# Side-chain replacements in an antibody Fv against the GTE9 bromodomain

The target is the bromodomain of transcription factor GTE9 from Arabidopsis thaliana. The site spans helices and adjoining loops, with an exposed tryptophan among polar, charged and other hydrophobic residues.

Target sequence: TAVMLLMKQCEALLKRLMSHQYGWVFNTPVDVVKLNILDYFNVIEHPMDLGTVKNKLTSGTYSCPSEFAADVRLTFSNAMTYNPPGNDVYVMADTLRKFFEVRWKTL

Starting Fv: VH: QVQLVQSGAEVKKPGSSVKVSCKASGGSSSKLPIHWVRQAPGQGLEWMGIISSTIGKTYYNQRFKGRVTITADESTSTAYMELSSLRSEDTAVYYCARGATSSLLQADLAVWGQGTLVTVSS VL: DIVMTQTPLSLSVTPGQPASISCRSSQSLLDSNGKNLLHWYLQKPGQSPQLLIYEASNRASGVPDRFSGSGSGTDFTLKISRVEAEDVGVYYCMQDLEYPLTFGQGTKLEIK

Folding the sequences together gives this model.
């Protein structure tokens, strides 16, 4: 069906994001203990990462493509909120956000 | 000037593991990811994976997932690659490499270690 | 995985003559910022690879100007305007748009 086709396109786009040279930064949840960034959850109310997006997509948690897109956008906006402009992680997130939005436009 | 110095050559039996070290010296190396690339005798280059201790993340080539573990010790500026369940086809020179700048944004692999020959024979 | 295909696989050149090596990728290497994420390396006999050209056309530090790179998207070329004896070795292209990073199979350059 049309919804099934669109969700398969979301899977393909997600795969492109996760294998992008910057994707590895966002493919798993932020580990606040390992990185010793104890203020992270004071700044970021709703953590998200591409690995979690993948799990939600494959388990059928998303009812429509817009829910998928919201979580992808949240992943990058969290990184651009926590990290100052010019920081490498900020630049990586912004690059992947642009990569995503260009391709999302054609879905 | 950033330099990458690797541990010495190793001879291993099939089924065992090898752990190769890569020490970075000079420059600001703790923020750059370290990549691992291998080359079998007379063959081309094969990327194995990447680590950055700064962001606490790794990514592995799926060909090696399950057998390769890449770690780093930021206090000594040393990265490690461990390959388990060795087979004769794992005989290769193993290189570590990184980008030219202190930025995490580049993977142009401008700086390479001298290589570590790992020979797997019965 | 992005497949990188080099041609020729072997090249025998008279000193002083030009050489040209082609690299084709299975998908475009143009990133969202307009950069071609394609790099060229030389591995001289017994040595580690060394970076020659980054982002398709930029010479790395210390690389002679007889080396040049061109191309965009999926088709890239490395040119040596006048081959010298020190240029002997295996040339590789590599992409860093997506993981795994992938290399071409190599082009061995020899002197006639």
């Amino acid at each position: 069906t049309a919804v099934m086709l669109l969700m398969k396109q979301c899977e393909a786009l997600l795969k492109r994001l996760m294998s992008h040279q910057y994707g590895w930064v966002f493919n798993t949840p932020v580990d606040v203990v390992k990185l010793n960034i104890l203020d992270y959850f004071n700044v970021i109310e709703h953590p998200m990462d591409l690995g979690t997006v993948k799990n939600k997509l494959t388990s059928g948690t998303y009812s429509c493509p817009s829910e998928f897109a919201a979580d992808v956008r949240l992943t990058f906006s969290n990184a651009m909120t926590y990290n100052p402009p010019g920081n490498d992680v900020y630049v990586m997130a912004d690059t992947l956000r642009k990569f995503f939005e260009v391709r999302w436009k054609t879905l | 000037q950033v330099q990458l110095v690797q541990s010495g050559a190793e001879v291993k039996k099939p089924g065992s593991s090898v752990k190769v070290s890569c020490k970075a010296s000079g420059g600001s190396s703790s923020k750059l990811p370290i990549h691992w690339v291998r080359q079998a005798p007379g063959q081309g280059l094969e990327w194995m994976g990447i680590i950055s201790s700064t962001i606490g993340k790794t990514y592995y080539n799926q060909r090696f997932k399950g057998r390769v573990t890449i770690t780093a010790d930021e206090s000594t500026s040393t990265a490690y690659m461990e390959l388990s369940s060795l087979r004769s086809e794992d005989t290769a020179v193993y290189y570590c490499a990184r980008g030219a700048t202190s930025s995490l944004l580049q993977a142009d692999l401008a700086v390479w270690g001298q290589g570590t020959l790992v020979t797997v024979s019965s | 995985d992005i497949v990188m295909t080099q041609t020729p696989l072997s090249l025998s050149v008279t000193p002083g003559q030009p050489a040209s090596i082609s690299c084709r990728s299975s998908q475009s290497l143009l990133d969202s910022n307009g950069k071609n994420l394609l790099h060229w390396y030389l591995q001289k006999p017994g040595q580690s690879p060394q970076l020659l050209i980054y982002e398709a056309s930029n010479r790395a530090s210390g690389v002679p100007d007889r080396f040049s790179g061109s191309g965009s998207g999926t088709d890239f070329t490395l040119k040596i305007s006048r081959v010298e004896a020190e240029d002997v070795g295996v040339y590789y292209c590599m992409q860093d748009l997506e993981y795994p990073l992938t290399f071409g199979q190599g082009t061995k350059l020899e002197i006639k």

Antibody residues are marked HC (heavy chain) or LC (light chain), and unmarked residues are the target's. Numbering is sequential along each chain. Structures and outcomes alike come from computational prediction, and none is confirmed by experiment.

At the start, HC Pro33, HC Ile50, HC Ser52, HC Ile55, HC Lys57 and HC Tyr59 gather around target Trp24. CDR-H3 lies against Tyr22, Asp88, Val91 and Met92, while CDR-L3 meets Arg16, Ser19, Gln21 and Trp24. Each candidate is made from and compared with the reference, the best design so far.

## LC Y99V

LC Tyr99, in CDR-L3, rests against Gln21 and Trp24, hydrogen-bonds to the Gln21 backbone and pairs its main chain with that of Ser19. With valine here, the candidate is a far poorer predicted binder and has no reliable pose. A short, branched side chain probably cannot cover the surface that the ring does.

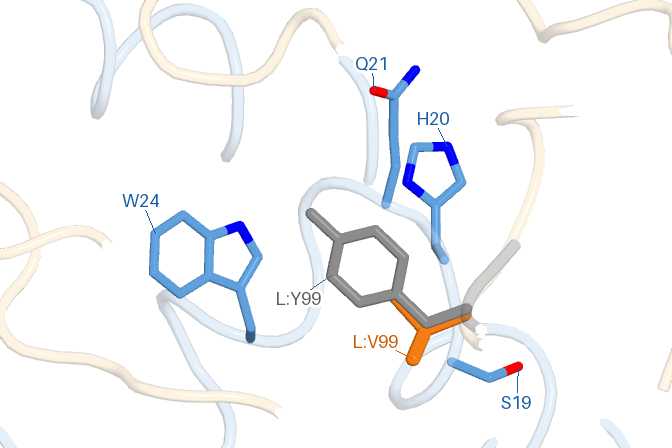
LC Y99V overlaid on the reference pose, with the old side chain gray, the new one orange, and target Ser19, Gln21 and Trp24 blue. In every panel, a dashed line is a polar contact in that particular model; the discussion ignores those that don't recur across predictions.

## HC A107L

Leucine replaces HC Ala107, a CDR-H3 residue that only grazes Gln21. The candidate underperforms badly in silico and is set aside. Its placement is too uncertain to inspect, but there may be little room here for a larger side chain.

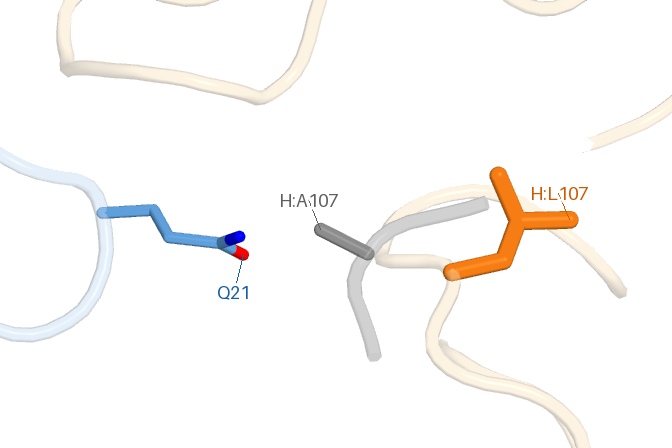
HC A107L overlaid on the reference pose beside target Gln21.

## HC G56D and LC E98T

HC Gly56, whose backbone hydrogen-bonds to Lys34, becomes aspartate, and LC Glu98, which forms a salt bridge with Arg16, becomes threonine. The pair is expected to hurt greatly, and no dependable complex emerges. Losing the charge pair or the glycine's backbone freedom could each be responsible.

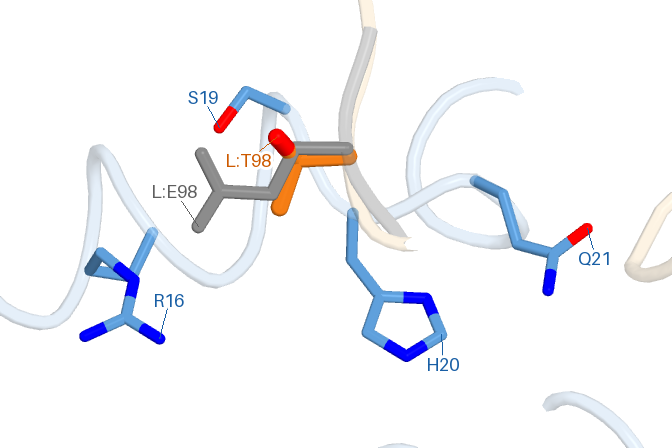
LC E98T superposed on the reference near target Arg16, Ser19 and Gln21.

## LC E98G

Here only LC Glu98, the partner of Arg16, changes, this time to glycine. Predicted binding is much poorer, with no settled pose. The salt bridge seems important, although glycine could also loosen a loop that makes several main-chain bonds to the target.

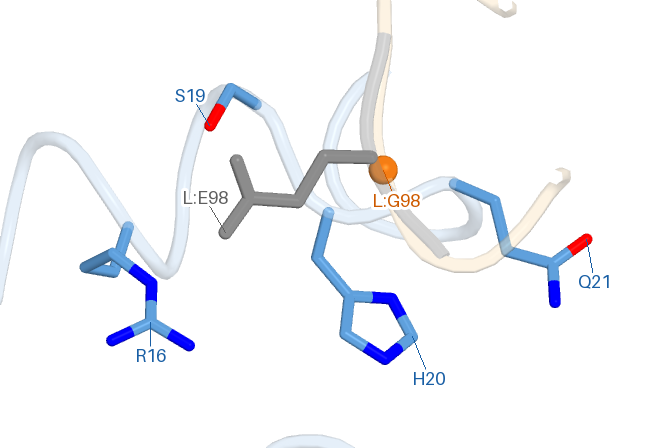
LC E98G on the reference pose, with target Arg16, Ser19 and Gln21.

## HC K57F

HC Lys57, in CDR-H2, lies along Trp24 and Val25 and hydrogen-bonds to the Val25 backbone and to both backbone and side chain of Thr28. Phenylalanine in its place underperforms severely in silico, leaving the binding mode unresolved. The likely reason is that a phenyl ring offers nonpolar surface but none of lysine's hydrogen-bond donors.

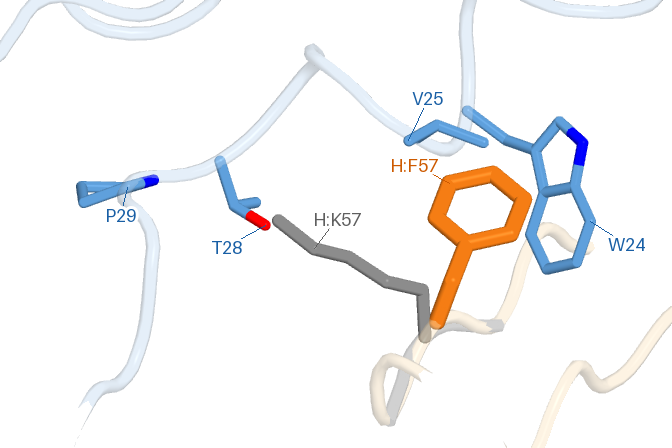
HC K57F overlaid on the reference among target Trp24, Val25, Thr28 and Pro29.

## LC D96T

Threonine replaces LC Asp96, which hydrogen-bonds to Gln21 through its backbone. This candidate is a far poorer predicted binder and cannot be placed reliably. The contacts do not explain the loss, since threonine has the same backbone groups.

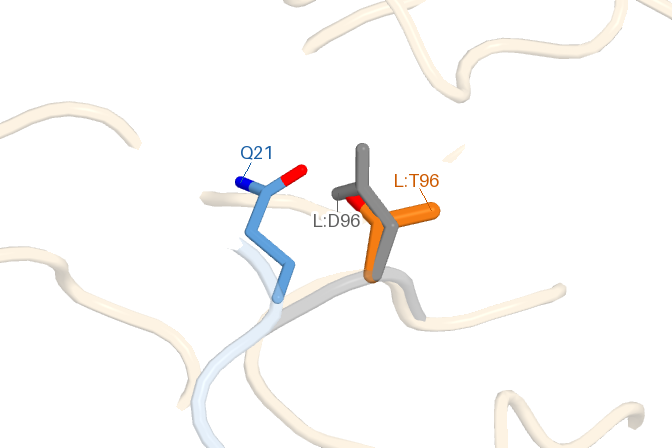
LC D96T superposed on the reference next to target Gln21.

## HC L104W

HC Leu104, in CDR-H3, leans on Asp88 and bonds to it through the main chain. Exchanging it for tryptophan is expected to hurt substantially. No trustworthy pose results, and the bulky indole may simply not fit where the loop meets the target.

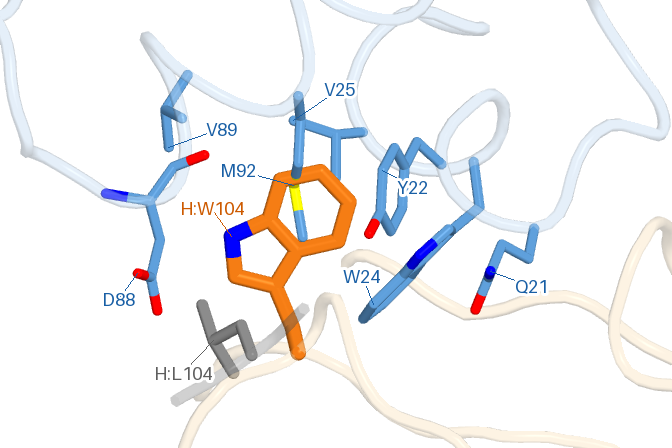
HC L104W on the reference pose, with target Tyr22, Trp24, Asp88 and Met92.

## LC Y99T

The starting Fv is still the reference, and LC Tyr99, with its ring against Gln21 and Trp24, now becomes threonine. The candidate underperforms by a wide margin in silico and lacks a convincing pose. Threonine is shaped like valine, so its hydroxyl apparently cannot make up for the missing reach.

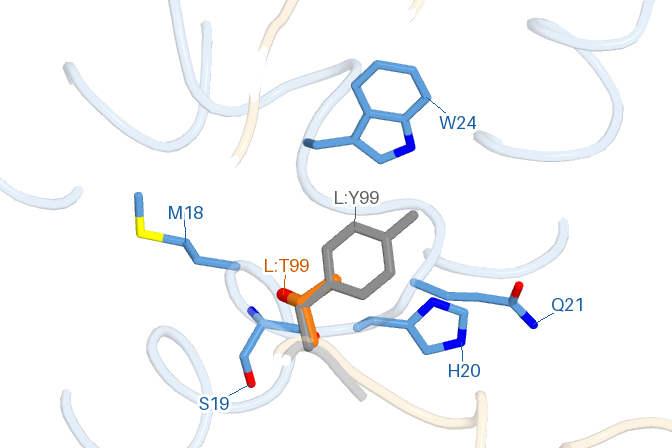
LC Y99T overlaid on the reference near target Ser19, Gln21 and Trp24.

## LC Y99W

Tryptophan puts a larger ring where LC Tyr99 meets Gln21 and Trp24. Predicted binding is essentially unchanged, and the reference stays. LC Trp99 keeps that packing and the main-chain bond to Ser19, but the bond to the Gln21 backbone goes, as does the one from HC Lys57 to the Val25 backbone. An aromatic face seems enough to preserve the arrangement.

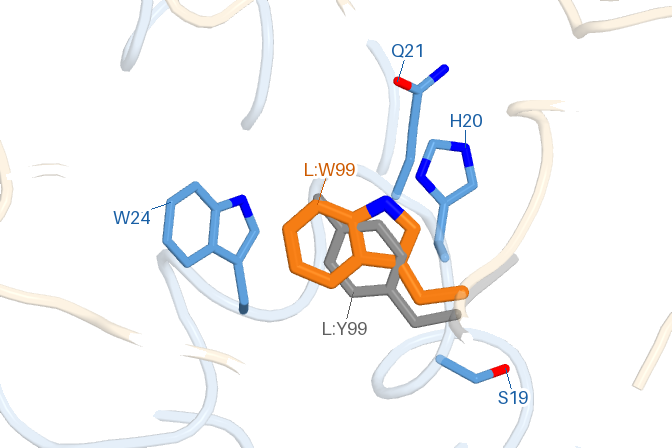
LC Y99W with target Ser19, His20, Gln21 and Trp24.

## HC L104N and LC N33L

Asparagine replaces HC Leu104 against Asp88, and leucine replaces LC Asn33, a CDR-L1 residue in marginal contact with Thr95. Together they give a much poorer predicted binder with no well-defined pose. Lost nonpolar packing in CDR-H3 or a disturbed CDR-L1 could be the cause, and this candidate cannot separate them.

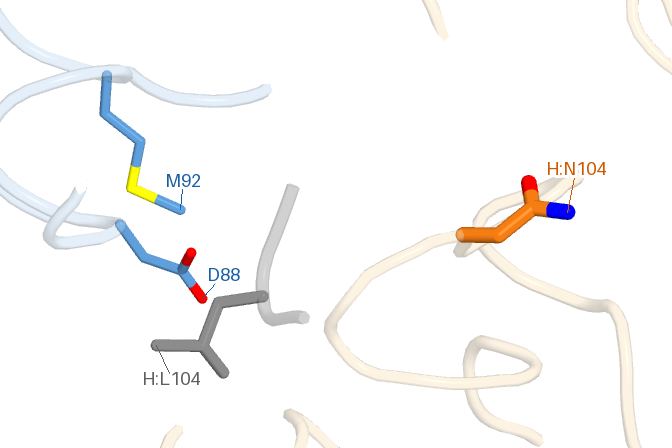
HC L104N superposed on the reference beside target Asp88 and Met92.

## LC Y99F

Phenylalanine removes just the hydroxyl from LC Tyr99, which contacts Gln21 and Trp24 and bonds to the Gln21 backbone. The candidate outperforms the reference in silico and takes its place. LC Phe99 retains the packing and the main-chain bond to Ser19, without the bond to Gln21. Perhaps that bond does not repay the cost of taking the hydroxyl out of water.

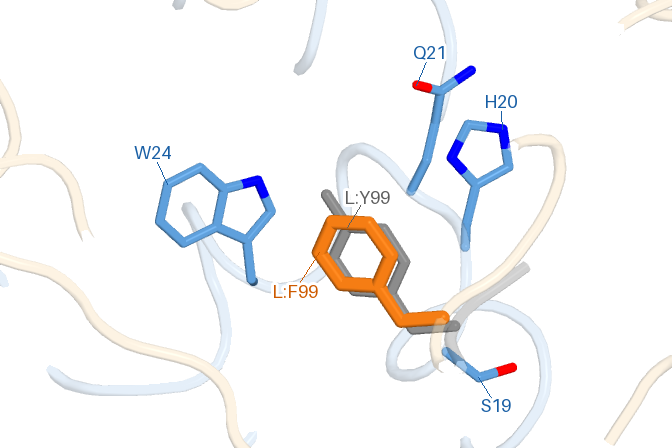
LC Y99F with target Ser19, His20, Gln21 and Trp24.

## LC S32I

LC Ser32, in CDR-L1, only brushes Thr95. Replacing it with isoleucine is expected to help, and the change joins LC Y99F in the reference. LC Ile32 nestles against Lys98, Phe99 and Val102 on a target helix. The gain probably comes from covering a nonpolar patch that serine is too small and polar to use.

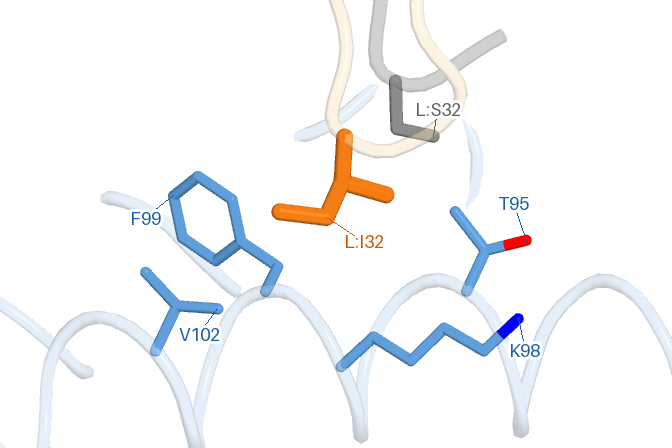
LC S32I with target Thr95, Lys98, Phe99 and Val102.

## HC L104K and LC F99L

HC Leu104, now touching both Asp88 and Met92, becomes lysine, while LC Phe99, against Gln21 and Trp24, becomes leucine. In silico the pair underperforms heavily, gives no credible pose and is dropped. Any attraction between lysine and Asp88 may be outweighed by burying a charge near Met92, by losing the ring, or by both.

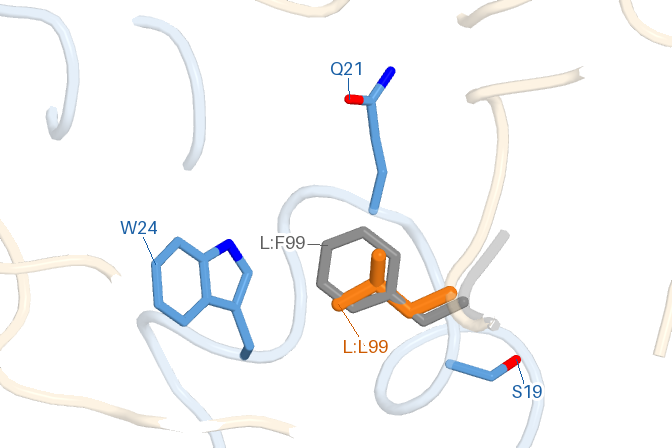
LC F99L overlaid on the reference near target Ser19, Gln21 and Trp24.

## LC I32T and LC F99M

Threonine replaces LC Ile32 on the helical patch, and methionine replaces LC Phe99 beside Gln21 and Trp24. The result is a poorer predicted binder, so the reference holds. LC Met99 keeps the same partners, including the Ser19 backbone, whereas LC Thr32 retains target Phe99 but loses Lys98 and Val102. Reduced coverage of the helix is a plausible cause, though methionine may contribute.

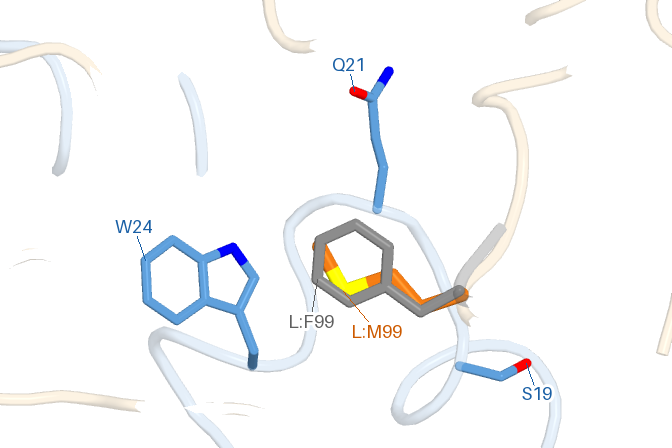
LC F99M with target Ser19, Gln21 and Trp24.

## HC S102D and LC D96T

HC Ser102, at the fringe of Asp88, becomes aspartate, and LC Asp96, backbone-bonded to Gln21, becomes threonine. This candidate is a better predicted binder and becomes the reference. HC Asp102 still scarcely reaches Asp88 and LC Thr96 keeps the bond, so the contacts leave the gain unexplained. LC D96T alone is strongly unfavorable in the starting Fv, and the difference could reflect HC S102D, the two LC replacements already adopted, or their combination.

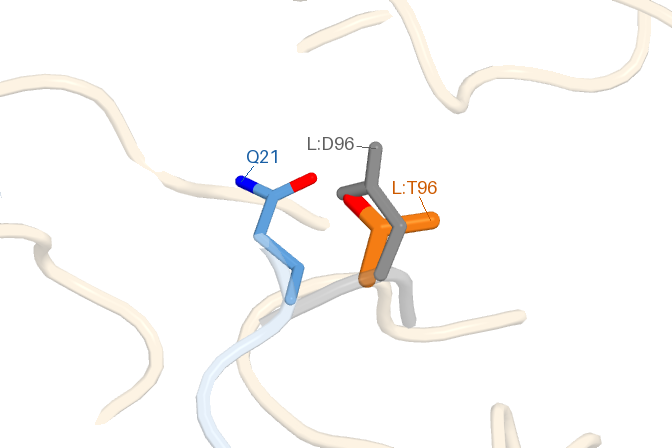
LC D96T beside target Gln21.

## The design with LC S32I, LC D96T, LC Y99F and HC S102D

The best design carries these four replacements. It far outperforms the starting Fv in silico, and its interface is modelled with confidence.

Final Fv: VH: QVQLVQSGAEVKKPGSSVKVSCKASGGSSSKLPIHWVRQAPGQGLEWMGIISSTIGKTYYNQRFKGRVTITADESTSTAYMELSSLRSEDTAVYYCARGATDSLLQADLAVWGQGTLVTVSS VL: DIVMTQTPLSLSVTPGQPASISCRSSQSLLDINGKNLLHWYLQKPGQSPQLLIYEASNRASGVPDRFSGSGSGTDFTLKISRVEAEDVGVYYCMQTLEFPLTFGQGTKLEIK

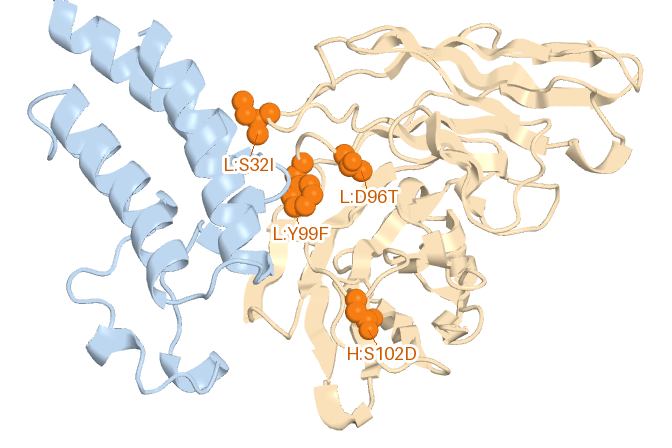
The final complex, with the target pale blue, the Fv pale orange and the side chains that differ from the start as orange spheres.

## What this target wants from a binder

The predictions favor enclosing Trp24 with CDR-H1, CDR-H2 and an aromatic side chain at LC 99, where phenylalanine does best. Around that core they favor lysine at HC 57 for Thr28 and the nearby backbone, and glutamate at LC 98 opposite Arg16. Main-chain bonds tie CDR-L3 to Ser19 and Gln21, while HC Ser103, HC Leu104 and HC Leu105 cover the region of Tyr22, Asp88 and Met92. A hydrophobic isoleucine at LC 32 extends the interface onto target Lys98, Phe99 and Val102.

The predictions disfavor short, branched residues at LC 99, phenylalanine at HC 57, glycine at LC 98, and added bulk at HC 104 or HC 107. Polar residues at HC 104 also look risky, though they appear only alongside other replacements. LC Thr96 and HC Asp102 are supported only as a pair, in an Fv that already has LC Ile32 and LC Phe99.